# Fitting a two-helix minibinder to RecX

A lone phenylalanine is the only aromatic residue at this site on the regulatory protein RecX, from an Acidobacteriota bacterium. Around it lie helices rich in valine and alanine, and a loop carrying leucine, lysine and arginine.

Target: MREGDLLDRAMRLLAIRDHSEAELARKLFRHGSSAEVQAVLADLRARGYLNDQALGYRRALYLRTRKLIGNQRIAHELQRLGLDAKIIGPILDQVEDEVPEAVSLQEAVRARVAKSKLPRTRAELKRLFDFAVRLGYPPAAVREVLEPFFAALGSGEAD

Starting binder: MSPIEKEIEFLESQLENLRSKLSAAENAPDRDSKRMKWKIKLLKGFIEIAEKYLAKAKAKLAQ

In silico complex, binder last:
């Protein structure tokens, strides 16, 4: 297969949607040598058709702001995109500068409480805690956000 | 005590607790830090929610 045919195939795949370099490479290796695939990837990167940092940042920012997802789950989703582990940390740092994880956690909890009322029992508080942990937030951070409710529920019987 | 009266008592107790925590945060040495500013905003949000439900509960009791 000619290198031009490999480039044409890559362009057709990118016309459908964005790809990480690893995802595109995997699809192209079925049709060309390693050297040919790397040349095509380098060409596409130079032209701006491939940018794993930008792809990862856009996906991570969307997950943070629109889905209110914590870093643990965002990192997992970026790994599923095929992003190199070495760039995931920097992507999360970039997202942190724009929308800190602590802020998105607070909004996720606030929105949930607005829908379900304030937790009245330890069981309701536990469900709120588990909800936030499932979104990918650290348990310690979740406990800090929910601390006001622990005090009220723990002291109600004393007076 | 009726269920609605119990709800009012709960909400008033929670508001007292939340307002106490807000006052403590607003007077903390690090009150101007990003972390504390966001905590203050969160506490105000919880207070707003609790005030909304308290007003609803009191309106129901008056009926």
């Amino acid at each position: 297969m000619r290198e031009g045919d490999l480039l044409d195939r890559a362009m057709r795949l990118l016309a459908i949607r964005d790809h990480s370099e690893a995802e595109l490479a995997r699809k192209l290796f079925r049709h060309g040598s390693s050297a040919e695939v790397q040349a095509v990837l380098a060409d596409l990167r130079a032209r701006g058709y491939l940018n794993d940092q930008a792809l990862g940042y856009r996906r991570a920012l969307y997950l943070r702001t629109r889905k209110l997802i914590g870093n643990q789950r965002i990192a997992h989703e970026l790994q599923r995109l095929g992003l190199d582990a070495k760039i995931i940390g920097p992507i999360l740092d970039q997202v942190e500068d724009e929308v800190p994880e602590a802020v998105s956690l607070q909004e996720a909890v606030r929105a949930r409480v607005a829908k379900s009322k304030l937790p009245r029992t330890r069981a309701e508080l536990k469900r709120l805690f588990d909800f936030a942990v499932r979104l990918g937030y650290p348990p310690a951070a979740v406990r800090e956000v929910l601390e006001p409710f622990f005090a009220a529920l723990g002291s109600g019987e004393a007076d | 005590m009726s269920p609605i009266e119990k709800e009012i008592e709960f909400l008033e107790s929670q508001l007292e607790n939340l307002r106490s925590k807000l006052s403590a945060a607003e007077n903390a040495p690090d009150r101007d830090s990003k972390r504390m500013k966001w905590k203050i905003k969160l506490l105000k949000g919880f207070i707003e929610i609790a005030e909304k439900y308290l007003a609803k509960a009191k309106a129901k009791l008056a009926q």

Every structure and binding change described here is a computer prediction, not an experimental observation. Each step mutates the template, meaning the best design so far, and is judged against it. The binder has 63 residues, so every residue below numbered 100 or higher belongs to the target.

## 1. Asn17Gln

Problem: Asn17, in the binder's first helix, hydrogen-bonds to the backbone of the target's Pro148. Would you expect Asn17Gln to push affinity up or down?

Solution: Down, and sharply, the prediction says. No reliable bound structure emerges. Glutamine's extra methylene may carry the amide past its backbone partner.

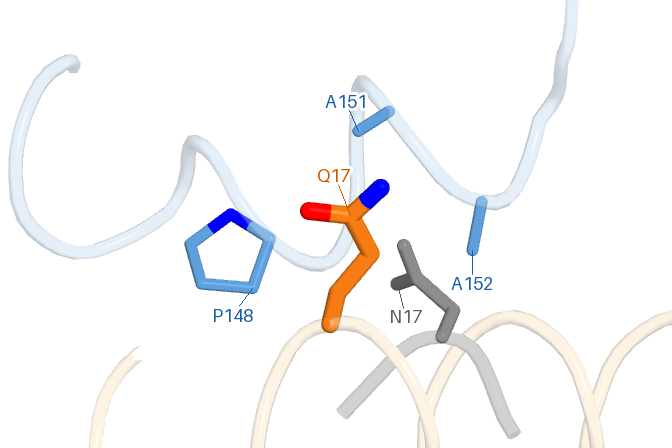
Asn17Gln near Pro148, Ala151 and Ala152, with the old side chain gray, the new one orange and target residues blue. Only one of the repeated predictions is pictured each time, with dashes for its possible hydrogen bonds; the text goes by what most predictions agree on, which may be fewer bonds.

## 2. Leu42Tyr

Problem: Leu42, in the second helix, rests against the target's Gln106. True or false: Leu42Tyr would boost predicted affinity.

Solution: False; predicted affinity falls. The variant cannot be placed with confidence, perhaps because a long, rigid phenol overfills the space.

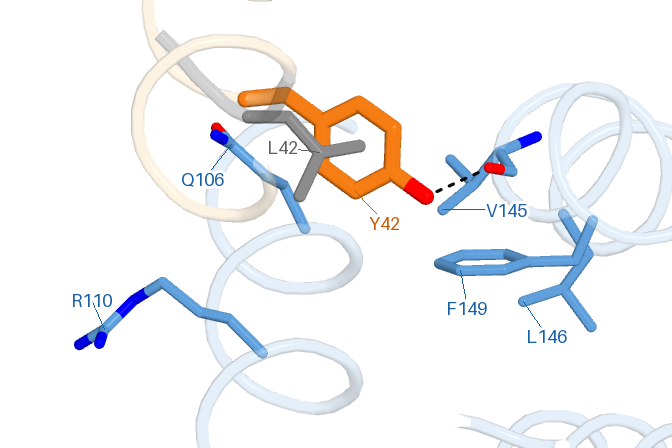
Leu42Tyr near Gln106, Val145 and Phe149.

## 3. Leu18Met

Problem: Leu18, in the first helix, only grazes the target's Pro148. Is Leu18Met deleterious to modelled binding?

Solution: Yes, modelled binding weakens, and the complex becomes uncertain. So light a contact hardly explains this; leucine may help brace the binder's own helices.

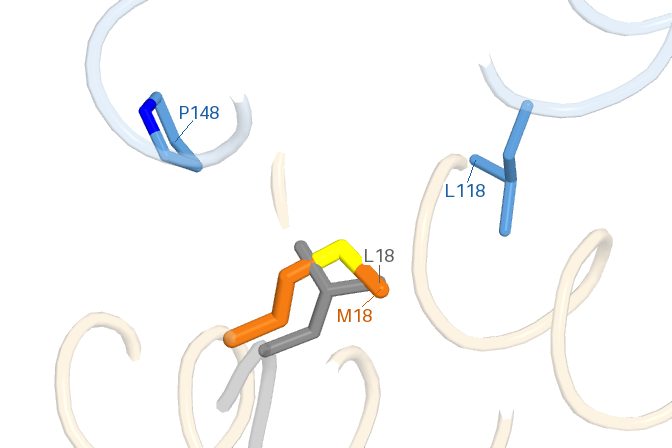
Leu18Met near Leu118 and Pro148.

## 4. Phe10Leu

Problem: Phe10, in the first helix, lies against Leu118 and Arg120 of the target's loop. Does Phe10Leu reduce how well the binder is predicted to hold on?

Solution: No, the predicted hold is essentially unaffected, and the starting design remains the template. Leu10 keeps only Arg120, but Ile49 picks up Leu118 and Gln14 bonds to the backbone of Pro119, possibly compensating.

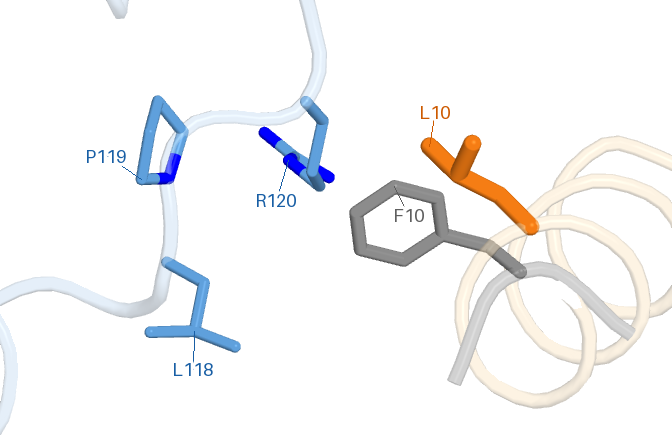
Phe10Leu near Leu118, Pro119 and Arg120.

## 5. Lys21Gln

Problem: Lys21, in the first helix, forms a salt bridge with the target's Glu147 and leans on Pro148. Which label fits Lys21Gln: beneficial, detrimental or neutral?

Solution: Beneficial for predicted binding, so this becomes the template. Gln21 gives up the salt bridge, still leans on Pro148 and now hydrogen-bonds to its backbone, while Ala50 meets Leu118. A bond to a fixed backbone may be worth more here than an exposed pair of flexible charges.

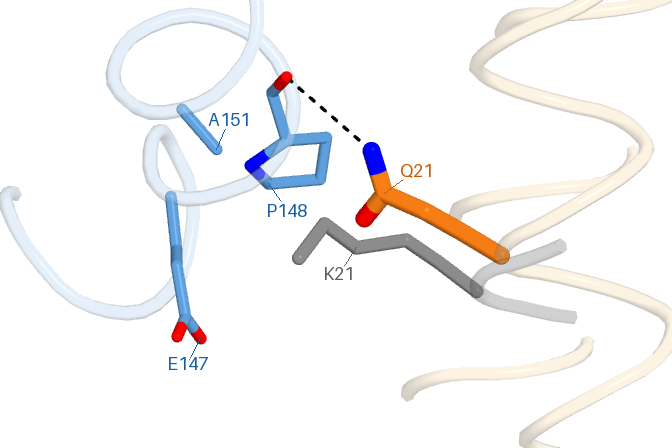
Lys21Gln near Glu147, Pro148 and Ala151.

## 6. Phe46Gln

Problem: Phe46, in the second helix, sits against the target's Val109 and Phe149. In your opinion, does Phe46Gln move affinity up or down?

Solution: Far down, in the model, which finds no convincing complex. An amide probably pays heavily for shedding water in this greasy patch, and cannot cover it as a ring does.

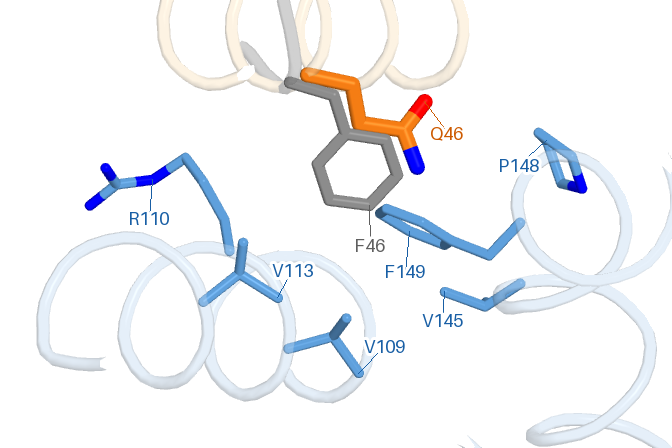
Phe46Gln near Val109, Val113 and Phe149.

## 7. Phe10Trp

Problem: In the current template, Phe10 touches the target's Arg120. True or false: Phe10Trp would raise computed affinity.

Solution: False; computed affinity stays about level, and the mutation is dropped. Trp10 spans Leu118, Pro119 and Arg120, and Tyr53 gains backbone bonds to Val113 and Ser116. However, Glu7 loses a salt bridge with Lys117 and Ala50 leaves Leu118, so gains and losses may cancel.

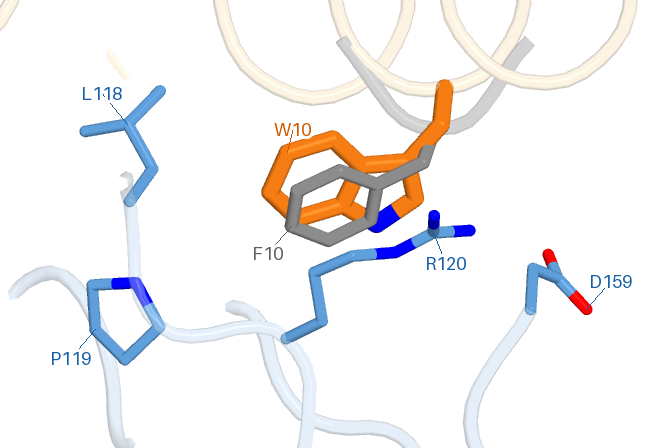
Phe10Trp near Leu118, Pro119 and Arg120.

## 8. Trp38Arg

Problem: Trp38, in the second helix, covers the target's Pro100, Ala102 and Val103. Is Trp38Arg deleterious to predicted binding?

Solution: No, it is predicted to be highly advantageous, and it joins Gln21 in the template. Arg38 touches only Ala102, so contacts do not explain the gain. Perhaps this rim of the site suits a flexible side chain whose charged tip can stay in water.

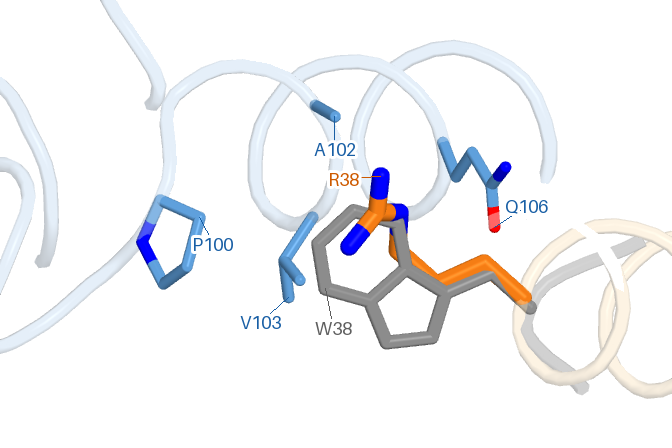
Trp38Arg near Pro100, Ala102, Val103 and Gln106.

## 9. Phe46Ile

Problem: The ring of Phe46 still meets the target's Val109 and Phe149. May I ask whether Phe46Ile loosens the binder's modelled hold?

Solution: Yes, the modelled hold is reduced. Ile46 keeps Phe149 but trades Val109 for Val113. Despite new hydrogen bonds from Arg38 and Tyr53, the binder's Gln14, Ile49 and Ala50 all lose Leu118. A smaller, branched side chain seems to seat the helices differently.

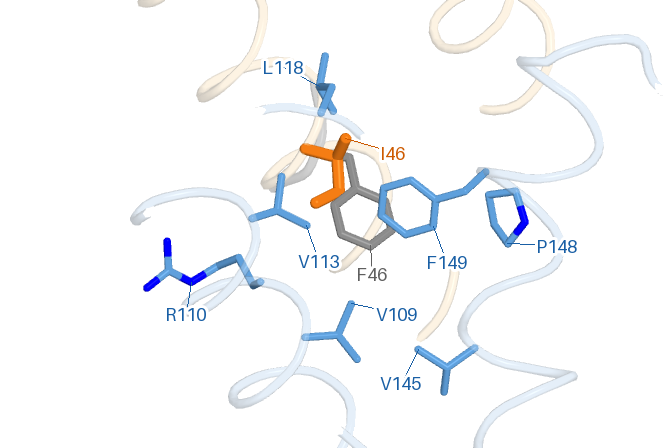
Phe46Ile near Val109, Val113, Leu118 and Phe149.

## 10. Gln14Leu

Problem: Gln14, in the first helix, nestles against the target's Leu118. Would you label Gln14Leu beneficial, detrimental or neutral?

Solution: Strongly detrimental to predicted binding. Leu14 touches both Leu118 and Phe149, and Phe10 reaches Leu153, but Gln21 loses its backbone bond, Arg38 leaves Ala102 and Ala50 leaves Leu118. Better local packing apparently comes at the cost of the overall fit.

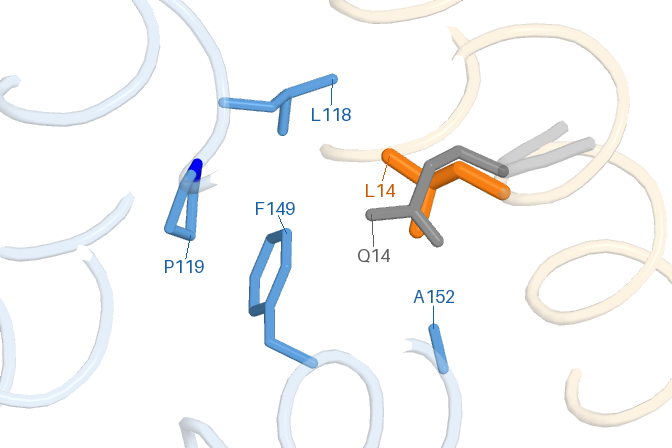
Gln14Leu near Leu118, Pro119 and Phe149.

## 11. Ala50Asn

Problem: Ala50, in the second helix, presents its methyl group to the target's Leu118. Which way do you think Ala50Asn pushes affinity, up or down?

Solution: Steeply down, by prediction, with no trustworthy binding arrangement. Asparagine is larger, polar and a poorer helix former, and any of these could count against it beside a leucine.

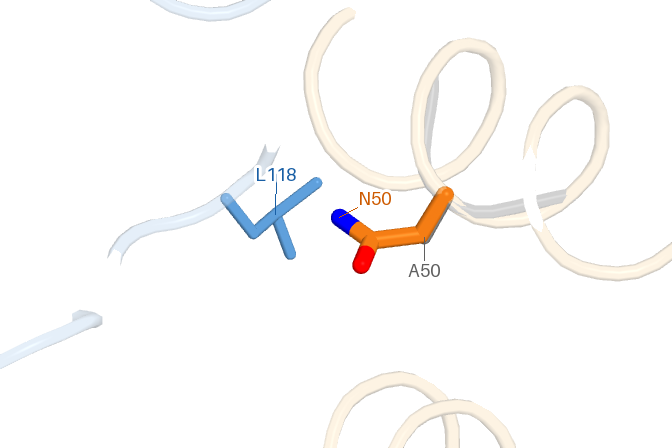
Ala50Asn laid onto the template's pose, beside Leu118.

## 12. Arg38Val

Problem: Arg38 touches the target's Ala102. True or false: Arg38Val would improve modelled affinity.

Solution: False; modelled affinity drops greatly. Val38 contacts Gln106 instead, while Gln14 and Ile49 slip off Leu118. Since tryptophan and valine both trail arginine, its combination of reach, flexibility and charge may be what matters.

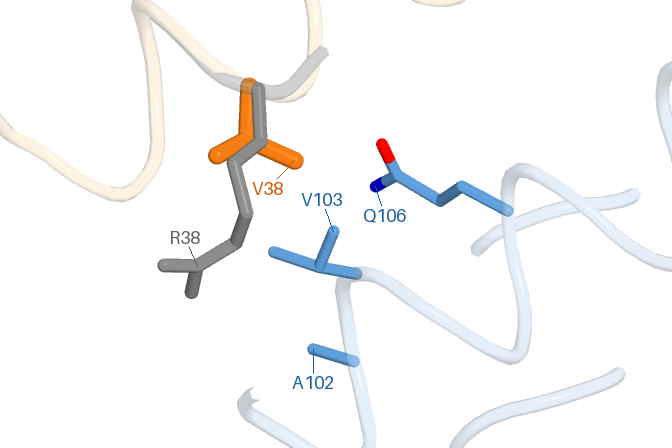
Arg38Val near Ala102, Val103 and Gln106.

## 13. Phe46Met

Problem: Phe46 lies on the target's Val109 and Phe149. Is Phe46Met deleterious to computed binding?

Solution: Yes, severely so in the computation, which settles on no dependable complex. Taken with glutamine and isoleucine, this suggests that the patch needs a broad, rigid ring, and that hydrophobicity alone is insufficient.

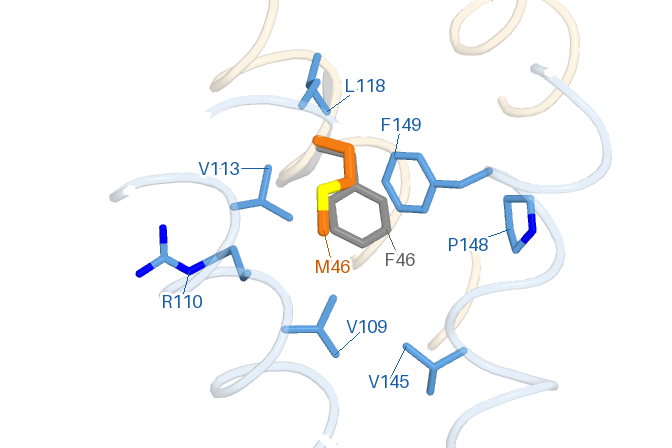
Phe46Met near Val109, Val113 and Phe149.

## 14. Phe10Gln + Tyr53Lys

Problem: Phe10 rests on the target's Arg120. Tyr53, in the second helix, bonds to the backbone of Ala114 and leans on Lys117. Does Phe10Gln + Tyr53Lys reduce the predicted hold?

Solution: No, the predicted hold becomes firmer, and both mutations enter the template. Gln10 hydrogen-bonds to Arg120 while still lying against it. Lys53 bonds to the backbones of Ala114 and Ser116 and touches Ala114 and Leu118. Gln14 and Ile49 leave Leu118, with Gln14 now bonding to Arg120 and the backbone of Pro119. This polar network plausibly suits the loop, though neither mutation can be credited alone.

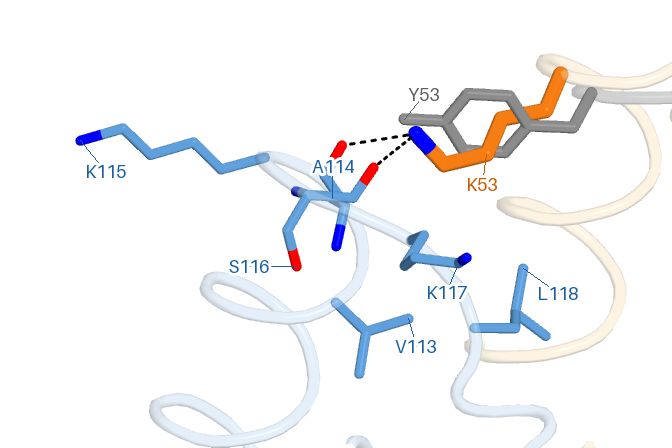
Tyr53Lys near Ala114, Ser116, Lys117 and Leu118.

## 15. Leu18Tyr

Problem: Leu18 lightly brushes the target's Leu118 and Pro148. Which label would you choose for Leu18Tyr: beneficial, detrimental or neutral?

Solution: Very detrimental, according to the prediction. Tyr18 presses on Leu118 and Phe149, but Ala50 and Lys53 both lose Leu118. The ring may crowd them out, and the methionine result also suggests that leucine's compact shape matters.

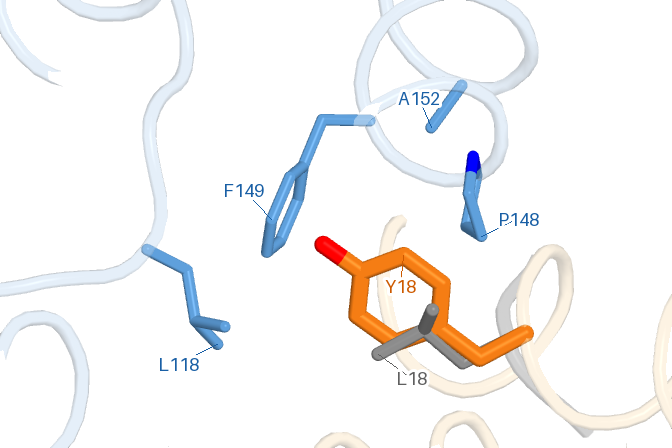
Leu18Tyr near Leu118, Pro148 and Phe149.

## 16. Glu7Asp

Problem: Glu7, early in the first helix, now forms a salt bridge with the target's Arg120. What is your view: does Glu7Asp send affinity up or down?

Solution: Neither, it seems; predicted affinity hardly moves, and Glu7 stays. Asp7 keeps the bridge, presumably because the flexible arginine can reach either acid.

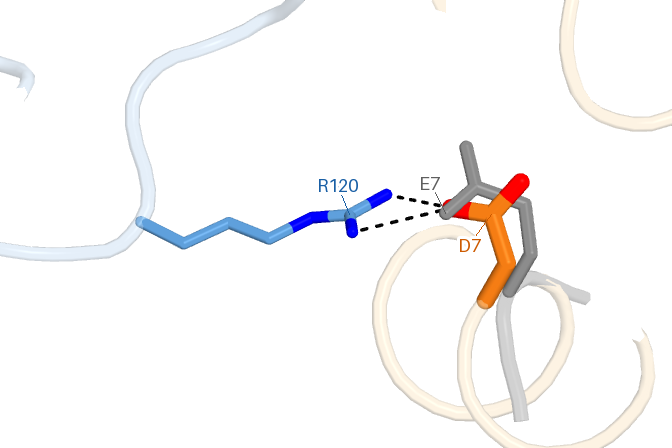
Glu7Asp beside Arg120.

## 17. Arg31Pro

Problem: Arg31, in the loop joining the binder's helices, has no lasting contact with the target. True or false: Arg31Pro would boost predicted affinity.

Solution: False; predicted affinity is about the same, and the template is unchanged. Pro31 likewise makes no stable contact, and the loop apparently tolerates its rigidity.

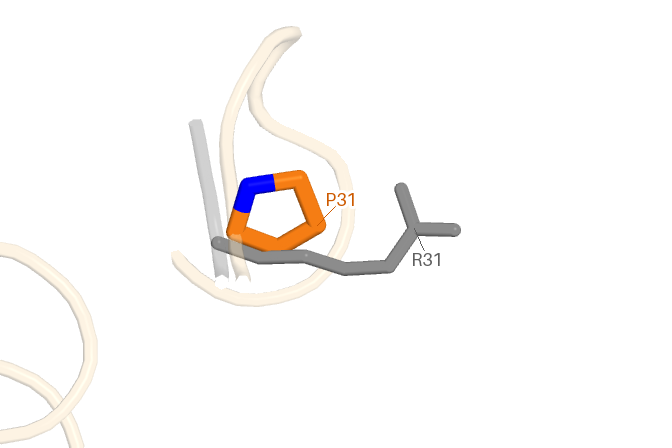
Arg31Pro, with no target residue close enough to be drawn.

## The resulting design

The best design comes from step 14 and carries Phe10Gln + Lys21Gln + Trp38Arg + Tyr53Lys. It is predicted to bind far better than the starting binder, with a confidently modelled interface.

Final binder: MSPIEKEIEQLESQLENLRSQLSAAENAPDRDSKRMKRKIKLLKGFIEIAEKKLAKAKAKLAQ

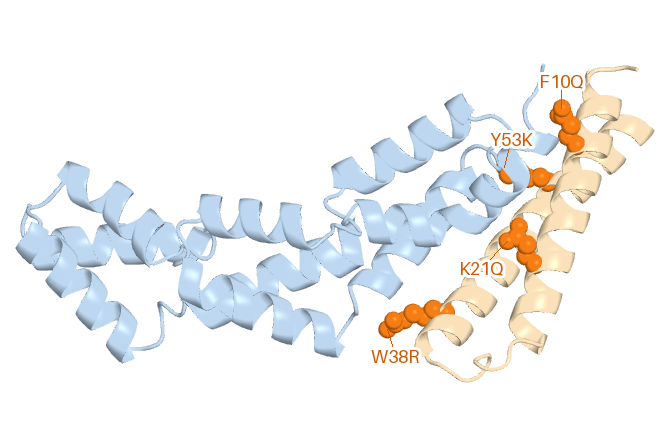
The final complex, with the target pale blue, the binder pale orange and the side chains that differ from the start as orange spheres.

## What RecX wants from a binder

The predictions favor a closely fitted hydrophobic center: Phe46 against the target's Val109 and Phe149, Leu42 against Gln106 and Val145, a small Ala50 against Leu118, and a compact leucine at position 18. The binder's Leu43 and Ile49 add packing, and Arg35 pairs with the target's Glu144, though these three are untested.

Around that center, they favor polar side chains of the right length: Asn17 kept short, Gln21 bonding to the backbone of Pro148, and Arg38 beside Ala102. The target's loop is served by an acid at position 7 and glutamines at 10 and 14 facing Arg120, together with Lys53 reaching the backbones of Ala114 and Ser116.

They argue against replacing the ring at 46, putting tyrosine at 18 or 42, placing an amide at 50, or making 14 or 38 hydrophobic. In these models, a side chain that gains contacts can still weaken binding when the rest of the interface loses its fit.